Q: The starting design is an antibody Fv against a heavy-metal-associated domain-containing protein from Entomomonas.

Target: MTTVIKFYIADMTCNHCVKTLTTAIQNKEPNAQVEIDLTKHQLSIKSTIKPFDIEQIIKQAGFTPQPI

Starting heavy (HC) and light (LC) chains: VH: QVQLQESGPGLVKPSETLSLTCTVSGYSGSKVYTENWIRQPFGKGLEWMGYILHFGSTTFNPSLKNRVTISRDTSKNQFSLKLSSVTAADTAVYYCARIDLKKFSYYWGQGTTVTVSS VL: DIQMTQSPSSLSASVGDRVTITCRASQDIDKDLNWYQQKPGKAPKLLIYYADTLESGVPSRFSGSGSGTDYTFTISSLQPEDIATYFCQQDYGFTETFGGGTKLEIK

This is the structural model for those sequences.
Amino acid sequence: MTTVIKFYIADMTCNHCVKTLTTAIQNKEPNAQVEIDLTKHQLSIKSTIKPFDIEQIIKQAGFTPQPI
Amino acid sequence: QVQLQESGPGLVKPSETLSLTCTVSGYSGSKVYTENWIRQPFGKGLEWMGYILHFGSTTFNPSLKNRVTISRDTSKNQFSLKLSSVTAADTAVYYCARIDLKKFSYYWGQGTTVTVSS
Amino acid sequence: DIQMTQSPSSLSASVGDRVTITCRASQDIDKDLNWYQQKPGKAPKLLIYYADTLESGVPSRFSGSGSGTDYTFTISSLQPEDIATYFCQQDYGFTETFGGGTKLEIK
């Protein structure tokens, strides 16, 4: 089941952060559609995996996600 | 004080695998970083070979594809380079580097020369 | 893969001169460009990151500018200790590439 899941990530502030988080998510879910808006510190994911699992991937990559 | 030190054989025979290790000490930066290998033939420019992210994912220079492996041994604070099927064109100074992606701190080793010769 | 074209490949200038080095990326790299100084026998030293931000401890005579595909590194008043090779590096893509370098000499 595919859903769009959004996170606010205050410590996602540069393109290095974007590349790192995109890599982390796509390593676990190669088909995930990741969209990032750096000006809003927002990451949006269209994927079949559960929101909690995505949240853990972001935390394990070294970032602080807040579901929104 | 962050310190990086390259180690490994200075001479490698053609067709064999070049293997280097970088030992990292004194690091207290963020937990979001890359560990990189960069090489430089004598008198020439820098070539990025690849990196390993703090969570283990690797990315390599496409021009070196299928010859480069980068791995990490966290218990020893080490990361390693393997470059297979070497030729004389692989003779260079090899640098390891750790780049803190949140603080934009760049730490380089002093480099080690590897010569590919019979 | 993002190509970096750095010019000039070598440059000779007098102490006190303004020195300008350019890098052109094959695509928009959104200011994810670094400038390094390398002295003979030494590892590269980061001077400028994100196109225009000086690394801690770097003298203010060094500066960077640019956006999109075109980036410029400037030494406002060349000093004898600035003899080195200078490299740009893009850090936008999933791979990283360096410019070919500019060897700077003092007349």
């Amino acid at each position: 089941m595919t859903t769009v899941i959004k996170f606010y990530i205050a410590d996602m502030t540069c393109n290095h952060c974007v590349k790192t988080l995109t890599t982390a998510i796509q390593n676990k879910e190669p088909n995930a559609q990741v969209e990032i808006d750096l000006t809003k510190h927002q990451l949006s994911i269209k994927s079949t995996i559960k929101p909690f699992d995505i949240e853990q991937i972001i935390k394990q990559a070294g970032f602080t996600p807040q579901p929104i | 004080q962050v310190q990086l030190q390259e180690s490994g054989p200075g001479l490698v025979k053609p067709s064999e695998t070049l293997s280097l290790t970088c030992t990292v000490s004194g690091y207290s930066g963020s937990k979001v970083y890359t560990e990189n290998w960069i090489r430089q033939p004598f008198g020439k420019g820098l070539e990025w070979m690849g990196y390993i992210l703090h969570f283990g994912s690797t990315t390599f220079n496409p021009s070196l594809k299928n010859r480069v492996t980068i791995s990490r041994d966290t218990s020893k604070n080490q990361f390693s380079l393997k470059l297979s099927s070497v030729t004389a064109a692989d003779t260079a100074v090899y640098y390891c580097a750790r780049i803190d992606l949140k603080k934009f701190s760049y730490y380089w080793g002093q480099g080690t020369t590897v010569t590919v010769s019979s | 893969d993002i190509q970096m074209t750095q010019s000039p490949s070598s440059l000779s200038a007098s102490v006190g001169d303004r020195v300008t080095i350019t890098c052109r990326a094959s695509q928009d790299i959104d200011k994810d460009l670094n400038w390094y100084q390398q002295k003979p026998g030494k590892a590269p030293k980061l001077l400028i990151y994100y196109a225009d931000t000086l690394e801690s401890g770097v003298p203010s005579r060094f500066s960077g500018s640019g956006s999109g595909t075109d980036y410029t590194f400037t030494i406002s008043s060349l000093q004898p200790e600035d003899i080195a090779t200078y490299f740009c590096q893009q850090d936008y893509g999933f791979t990283e590439t360096f410019g070919g370098g500019t060897k700077l000499e003092i007349k």

How does it sit?

A: It covers a helical face and the neighbouring loops. HC Leu53 and Phe55 lie on the helix around target Thr23, while HC Val32, His54 and Lys102 meet target Ala61 to Phe63. HC Leu101, HC Phe104 and LC Asp91 surround target His16, and LC Asp32 and the third LC loop engage target Asn15 and Lys19. Numbering is sequential along each chain. All structures and changes in binding here are predicted, not measured.

Q: What does HC F104Y/Y106V with LC F94Q do?

A: Predicted binding is essentially unchanged, so the parent stays. HC Tyr104 keeps contact with target His16 but not Cys14, HC Val106 gives up a marginal touch on His16, and LC Gln94 leaves target Lys19. LC Asp32 shifts its hydrogen bond from target Asn15 to His16, and LC Tyr92 loses its backbone bond to Asn15.

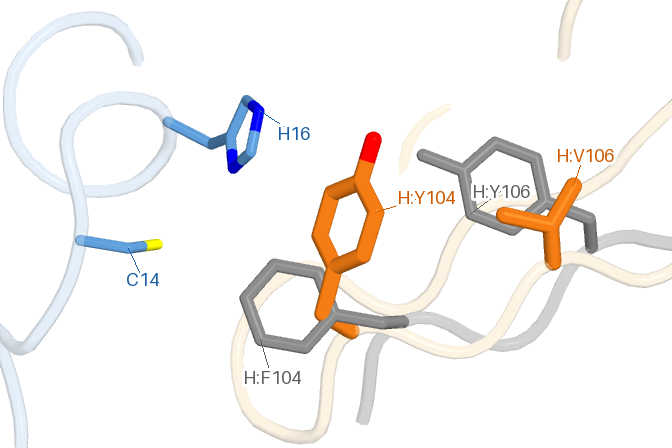
HC F104Y/Y106V near target Cys14 and His16, with old side chains gray, new ones orange and target residues blue. Dashes in these pictures mark polar contacts in a single prediction; a bond that most other predictions lack is treated as absent in the text.

Q: And HC L53F?

A: It gives a predicted gain and becomes the parent. Leucine in this second HC loop reaches only target Thr23, whereas phenylalanine also rests on Thr20. The broader ring probably covers more of the helix, where threonine methyl groups offer nonpolar surface.

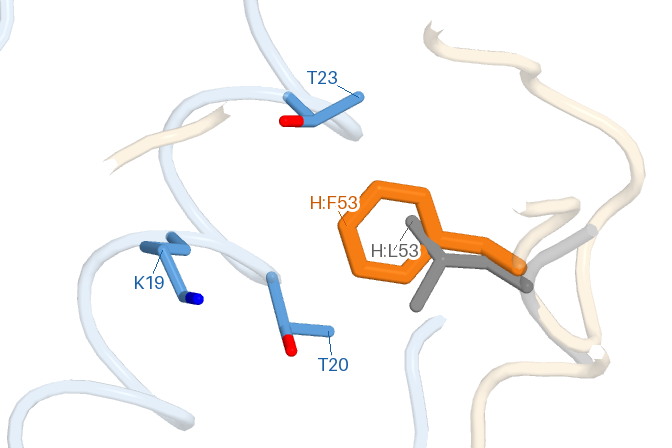
HC L53F beside target Lys19, Thr20 and Thr23.

Q: How does HC F53N/L101S/K102N fare?

A: The predicted loss is large, and the variant is dropped. It has no reliable pose, so its contacts are unknown. In the parent, HC Phe53 covers the helix, HC Leu101 lies against target His16, and HC Lys102 forms a salt bridge with target Asp11. Small polar replacements remove both nonpolar bulk and a charge, and any of them could be responsible.

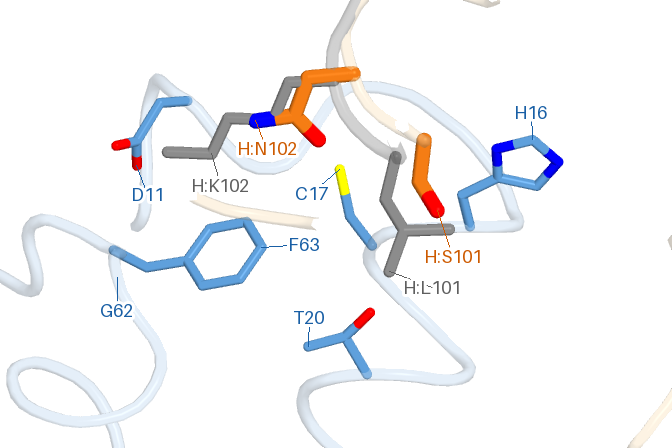
HC L101S/K102N laid onto the parent's pose, near target Asp11, His16, Gly62 and Phe63.

Q: What about HC T34E/F104Q with LC D32N?

A: A predicted gain makes this the new parent. HC Glu34, in the first loop, hydrogen-bonds to target His16, which the shorter threonine does not reach. HC Gln104 trades packing on target Cys14 and His16 for a hydrogen bond to Thr13, and LC Asn32 settles against target Asn15. HC Phe53 adds contact with target Lys19 and HC Leu101 with Thr20, while LC Asp91 gains a backbone bond to Asn15 but loses its salt bridge to Lys19. Better polar pairing may explain the result, though no single replacement can take the credit.

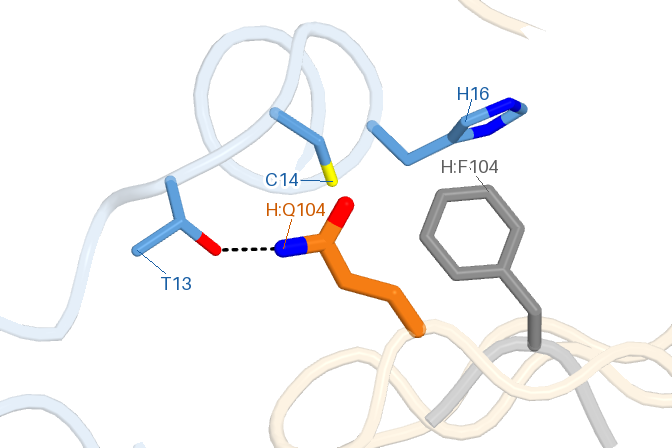
HC F104Q beside target Thr13, Cys14 and His16.

Q: What happens with HC V32L/I99L and LC D91A?

A: They bring a large predicted loss and are set aside, with no dependable pose to inspect. In the parent, HC Val32 sits against target Gly62 and Phe63, and HC Ile99 against His16. LC Asp91 hydrogen-bonds to His16, which an alanine side chain cannot do. That is a plausible cause, as is crowding by HC Leu32.

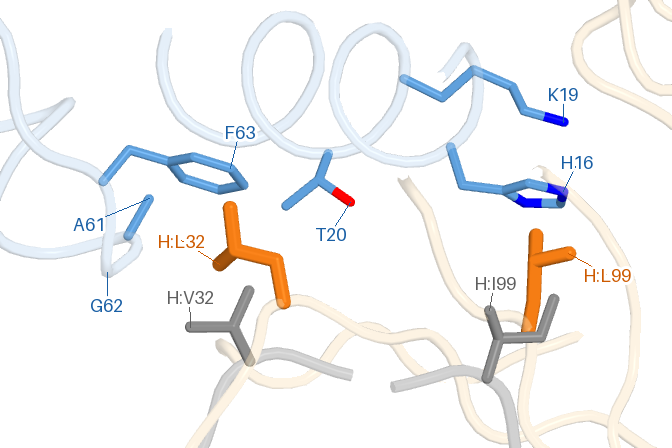
HC V32L/I99L laid onto the parent's pose, near target His16, Gly62 and Phe63.

Q: And HC F53Q/H54F?

A: The parent stays, because the predicted loss is large. HC Gln53 hydrogen-bonds to target Thr20 but gives up the ring's packing along the helix. HC Phe54 touches target Ala61 but cannot make histidine's hydrogen bond to its backbone. Either change may be costly.

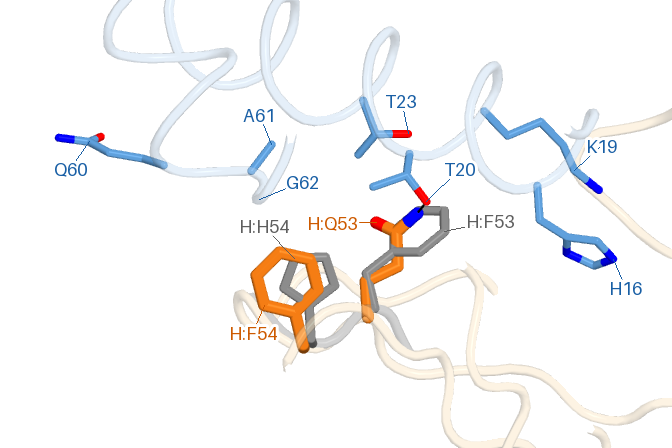
HC F53Q/H54F near target Lys19, Thr20, Thr23 and Ala61.

Q: What does HC Y106L do?

A: Predicted binding holds level, and tyrosine is kept. This third-loop residue only grazes target His16, and leucine makes no lasting contact. The position seems peripheral, consistent with the earlier variant carrying valine.

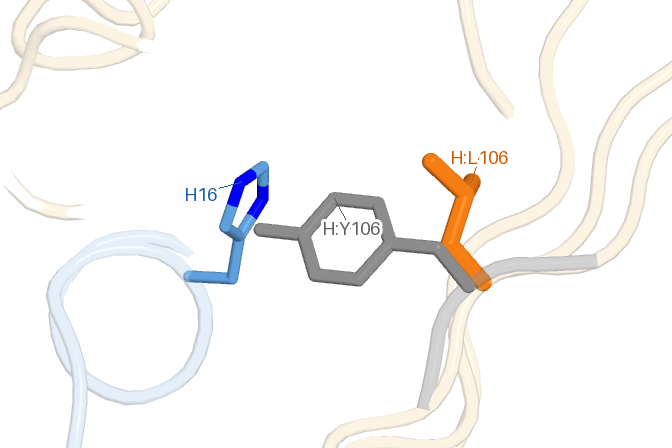
HC Y106L near target His16.

Q: How about LC F94E?

A: A large predicted loss rules it out. LC Phe94 lies against target Lys19 and Thr22, while glutamate finds no stable partner, even with that lysine nearby. Lost packing is probably not the whole reason, since glutamine also loses contact here in an earlier, neutral variant. Extra negative charge in a loop already carrying LC Asp91 and Glu96 may matter, though the two variants also differ elsewhere.

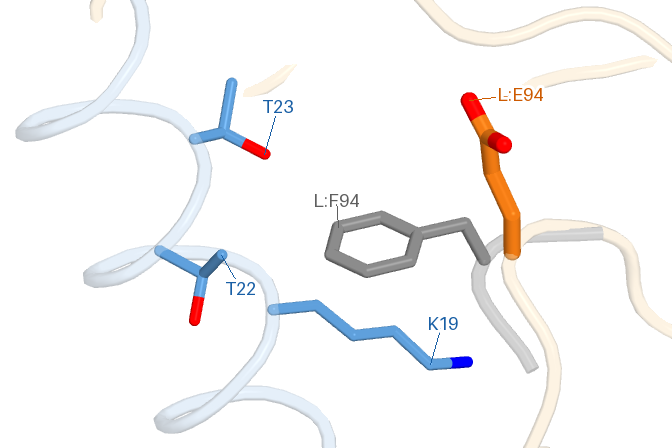
LC F94E near target Lys19, Thr22 and Thr23.

Q: And HC F55M?

A: This is a predicted loss, so phenylalanine stays. Methionine touches the same target residues, Thr20, Thr23 and Ala24, but a flexible chain may cover them less snugly than a rigid ring. Elsewhere, HC Leu101 leaves target Thr20, and HC Gln104 swaps its bond to Thr13 for packing on Cys14.

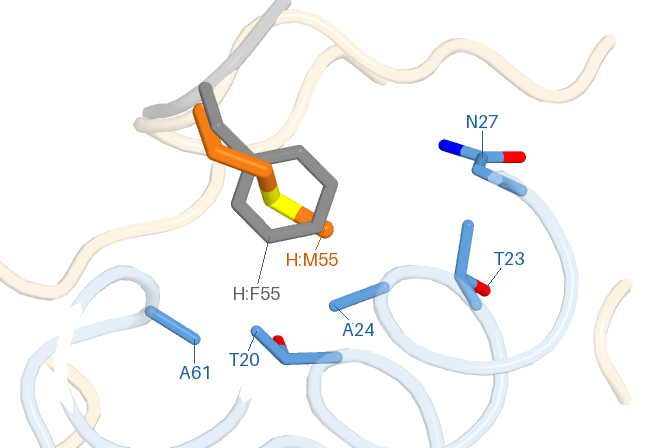
HC F55M against target Thr20, Thr23 and Ala24.

Q: What comes of HC F53V/S57T?

A: There is no appreciable predicted change, and the parent is retained. HC Val53 only brushes target Thr20. HC Thr57 keeps serine's hydrogen bond to target Asn27 and adds packing on Thr23, while HC Gln104 picks up target Cys14. These additions may offset the missing ring.

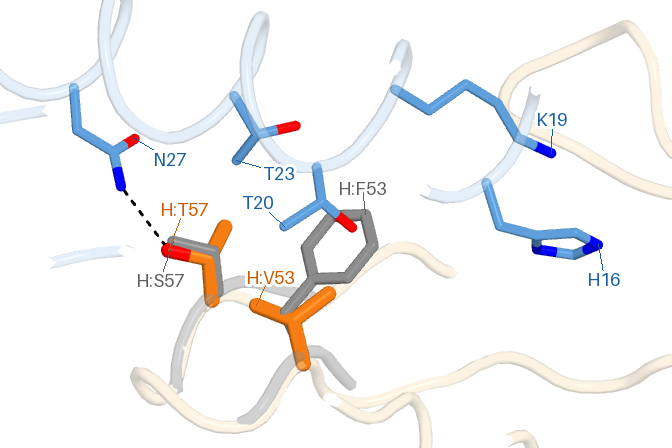
HC F53V/S57T near target Thr20, Thr23 and Asn27.

Q: And LC Y92F?

A: The prediction is much the same, so tyrosine remains. Both residues hydrogen-bond to target Asn15 through their own backbone, which suggests that the hydroxyl is dispensable.

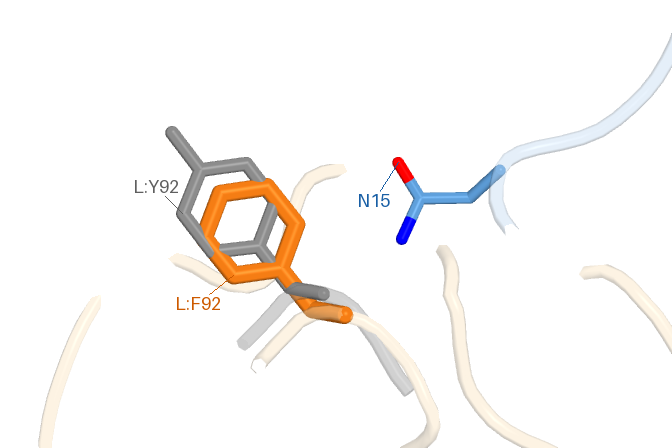
LC Y92F beside target Asn15.

Q: How does HC K102W fare?

A: It is rejected with a large predicted loss, and no convincing pose emerges. In the parent, HC Lys102 pairs with target Asp11, hydrogen-bonds to the Gly62 backbone and lies along Phe63. Tryptophan is bulky and uncharged, and the earlier variant with asparagine also lacks the charge, so a long, positive side chain probably suits this site.

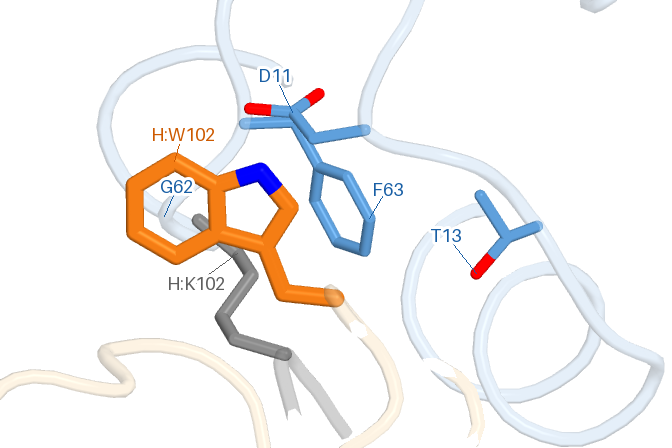
HC K102W near target Asp11, Gly62 and Phe63.

Q: What about HC H54R/S57H with LC D91Y?

A: The result is a large predicted loss, leaving the parent in place. The variant's pose is too uncertain to read. All the replaced residues make hydrogen bonds in the parent: HC His54 to target Ala61, HC Ser57 to Asn27 and LC Asp91 to His16. Larger side chains may spoil that geometry, but their effects cannot be separated.

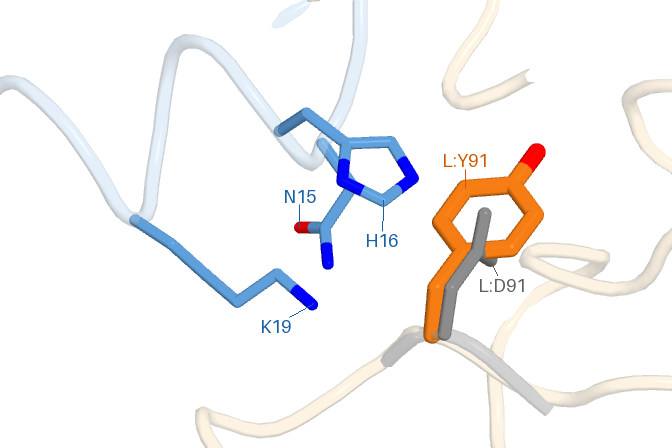
LC D91Y laid onto the parent's pose, near target Asn15, His16 and Lys19.

Q: And HC F53Y with LC D91L/F94Y?

A: The predicted loss is large, with no trustworthy pose, and nothing carries forward. The tyrosines add hydroxyls to rings that pack around target Lys19, and LC Leu91 lacks the carboxylate that meets target His16. Every variant replacing LC Asp91 fares badly, which points to that residue, although it is never changed alone.

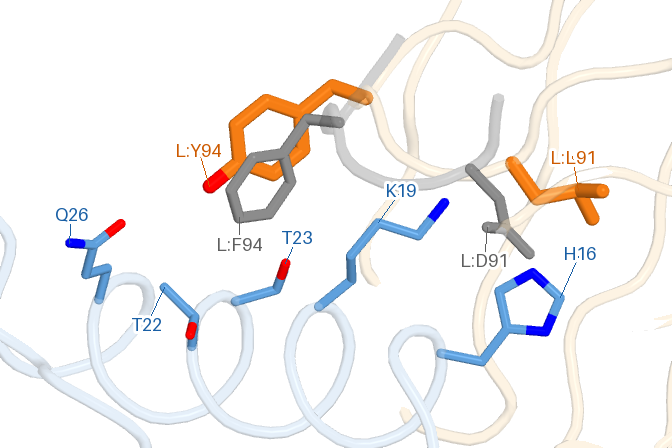
LC D91L/F94Y near target His16, Lys19 and Thr22.

Q: What does HC T59I/I99L do?

A: It yields a predicted gain and becomes the parent. HC residue 59 has no lasting target contact as threonine or isoleucine, and HC Leu99 rests on target His16 as isoleucine does. HC Leu101 loses target Thr20, and HC Gln104 its bond to Thr13, so the contacts do not explain the gain. It does suggest that I99L is not the main cause of the earlier loss with HC V32L and LC D91A.

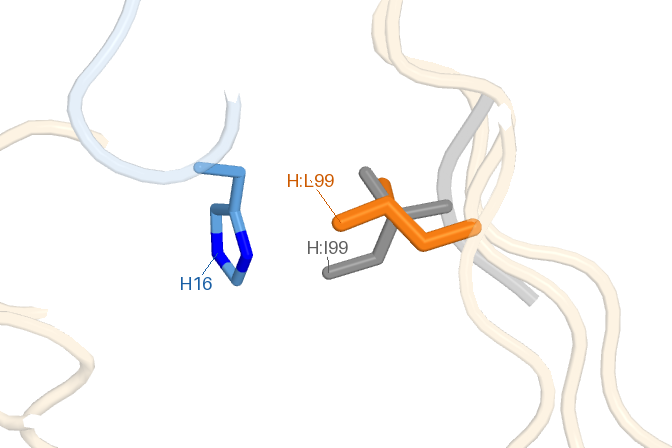
HC I99L beside target His16.

Q: Which design is best overall?

A: The one combining HC T34E/L53F/T59I/I99L/F104Q with LC D32N. It shows a large predicted gain over the start and has a confidently modelled interface.

Final sequences: VH: QVQLQESGPGLVKPSETLSLTCTVSGYSGSKVYEENWIRQPFGKGLEWMGYIFHFGSTIFNPSLKNRVTISRDTSKNQFSLKLSSVTAADTAVYYCARLDLKKQSYYWGQGTTVTVSS VL: DIQMTQSPSSLSASVGDRVTITCRASQDIDKNLNWYQQKPGKAPKLLIYYADTLESGVPSRFSGSGSGTDYTFTISSLQPEDIATYFCQQDYGFTETFGGGTKLEIK

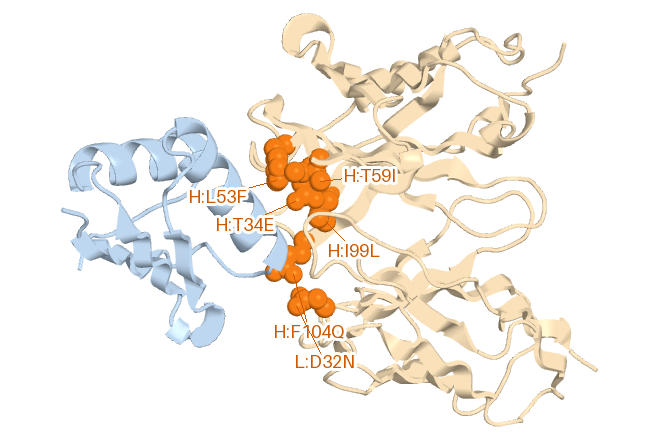
The whole final complex, with the target pale blue, the binder pale orange and side chains that differ from the start as orange spheres.

Q: What does this target want from a binder?

A: The predictions favor enclosing target His16 with acidic hydrogen-bond partners, HC Glu34 and LC Asp91, and nonpolar neighbours, HC Leu99 and Leu101. Along the helix from target Lys19 to Ala24, they favor phenylalanine at HC 53, HC 55 and LC 94, although valine at HC 53 is tolerated alongside HC Thr57. HC Lys102 supplies a positive charge for target Asp11, HC His54 a hydrogen bond to the Ala61 backbone, and a small hydroxyl residue at HC 57 a partner for Asn27. HC Val32 covers target Gly62 and Phe63, the third LC loop's backbone holds Asn15 and Lys19, and LC Glu96 pairs with Lys19. HC 106 and the hydroxyl of LC Tyr92 appear to matter little.

The predictions argue against tryptophan at HC 102, glutamate at LC 94 and methionine at HC 55. They also discourage replacing LC Asp91 or HC His54, though that evidence comes only from combined replacements.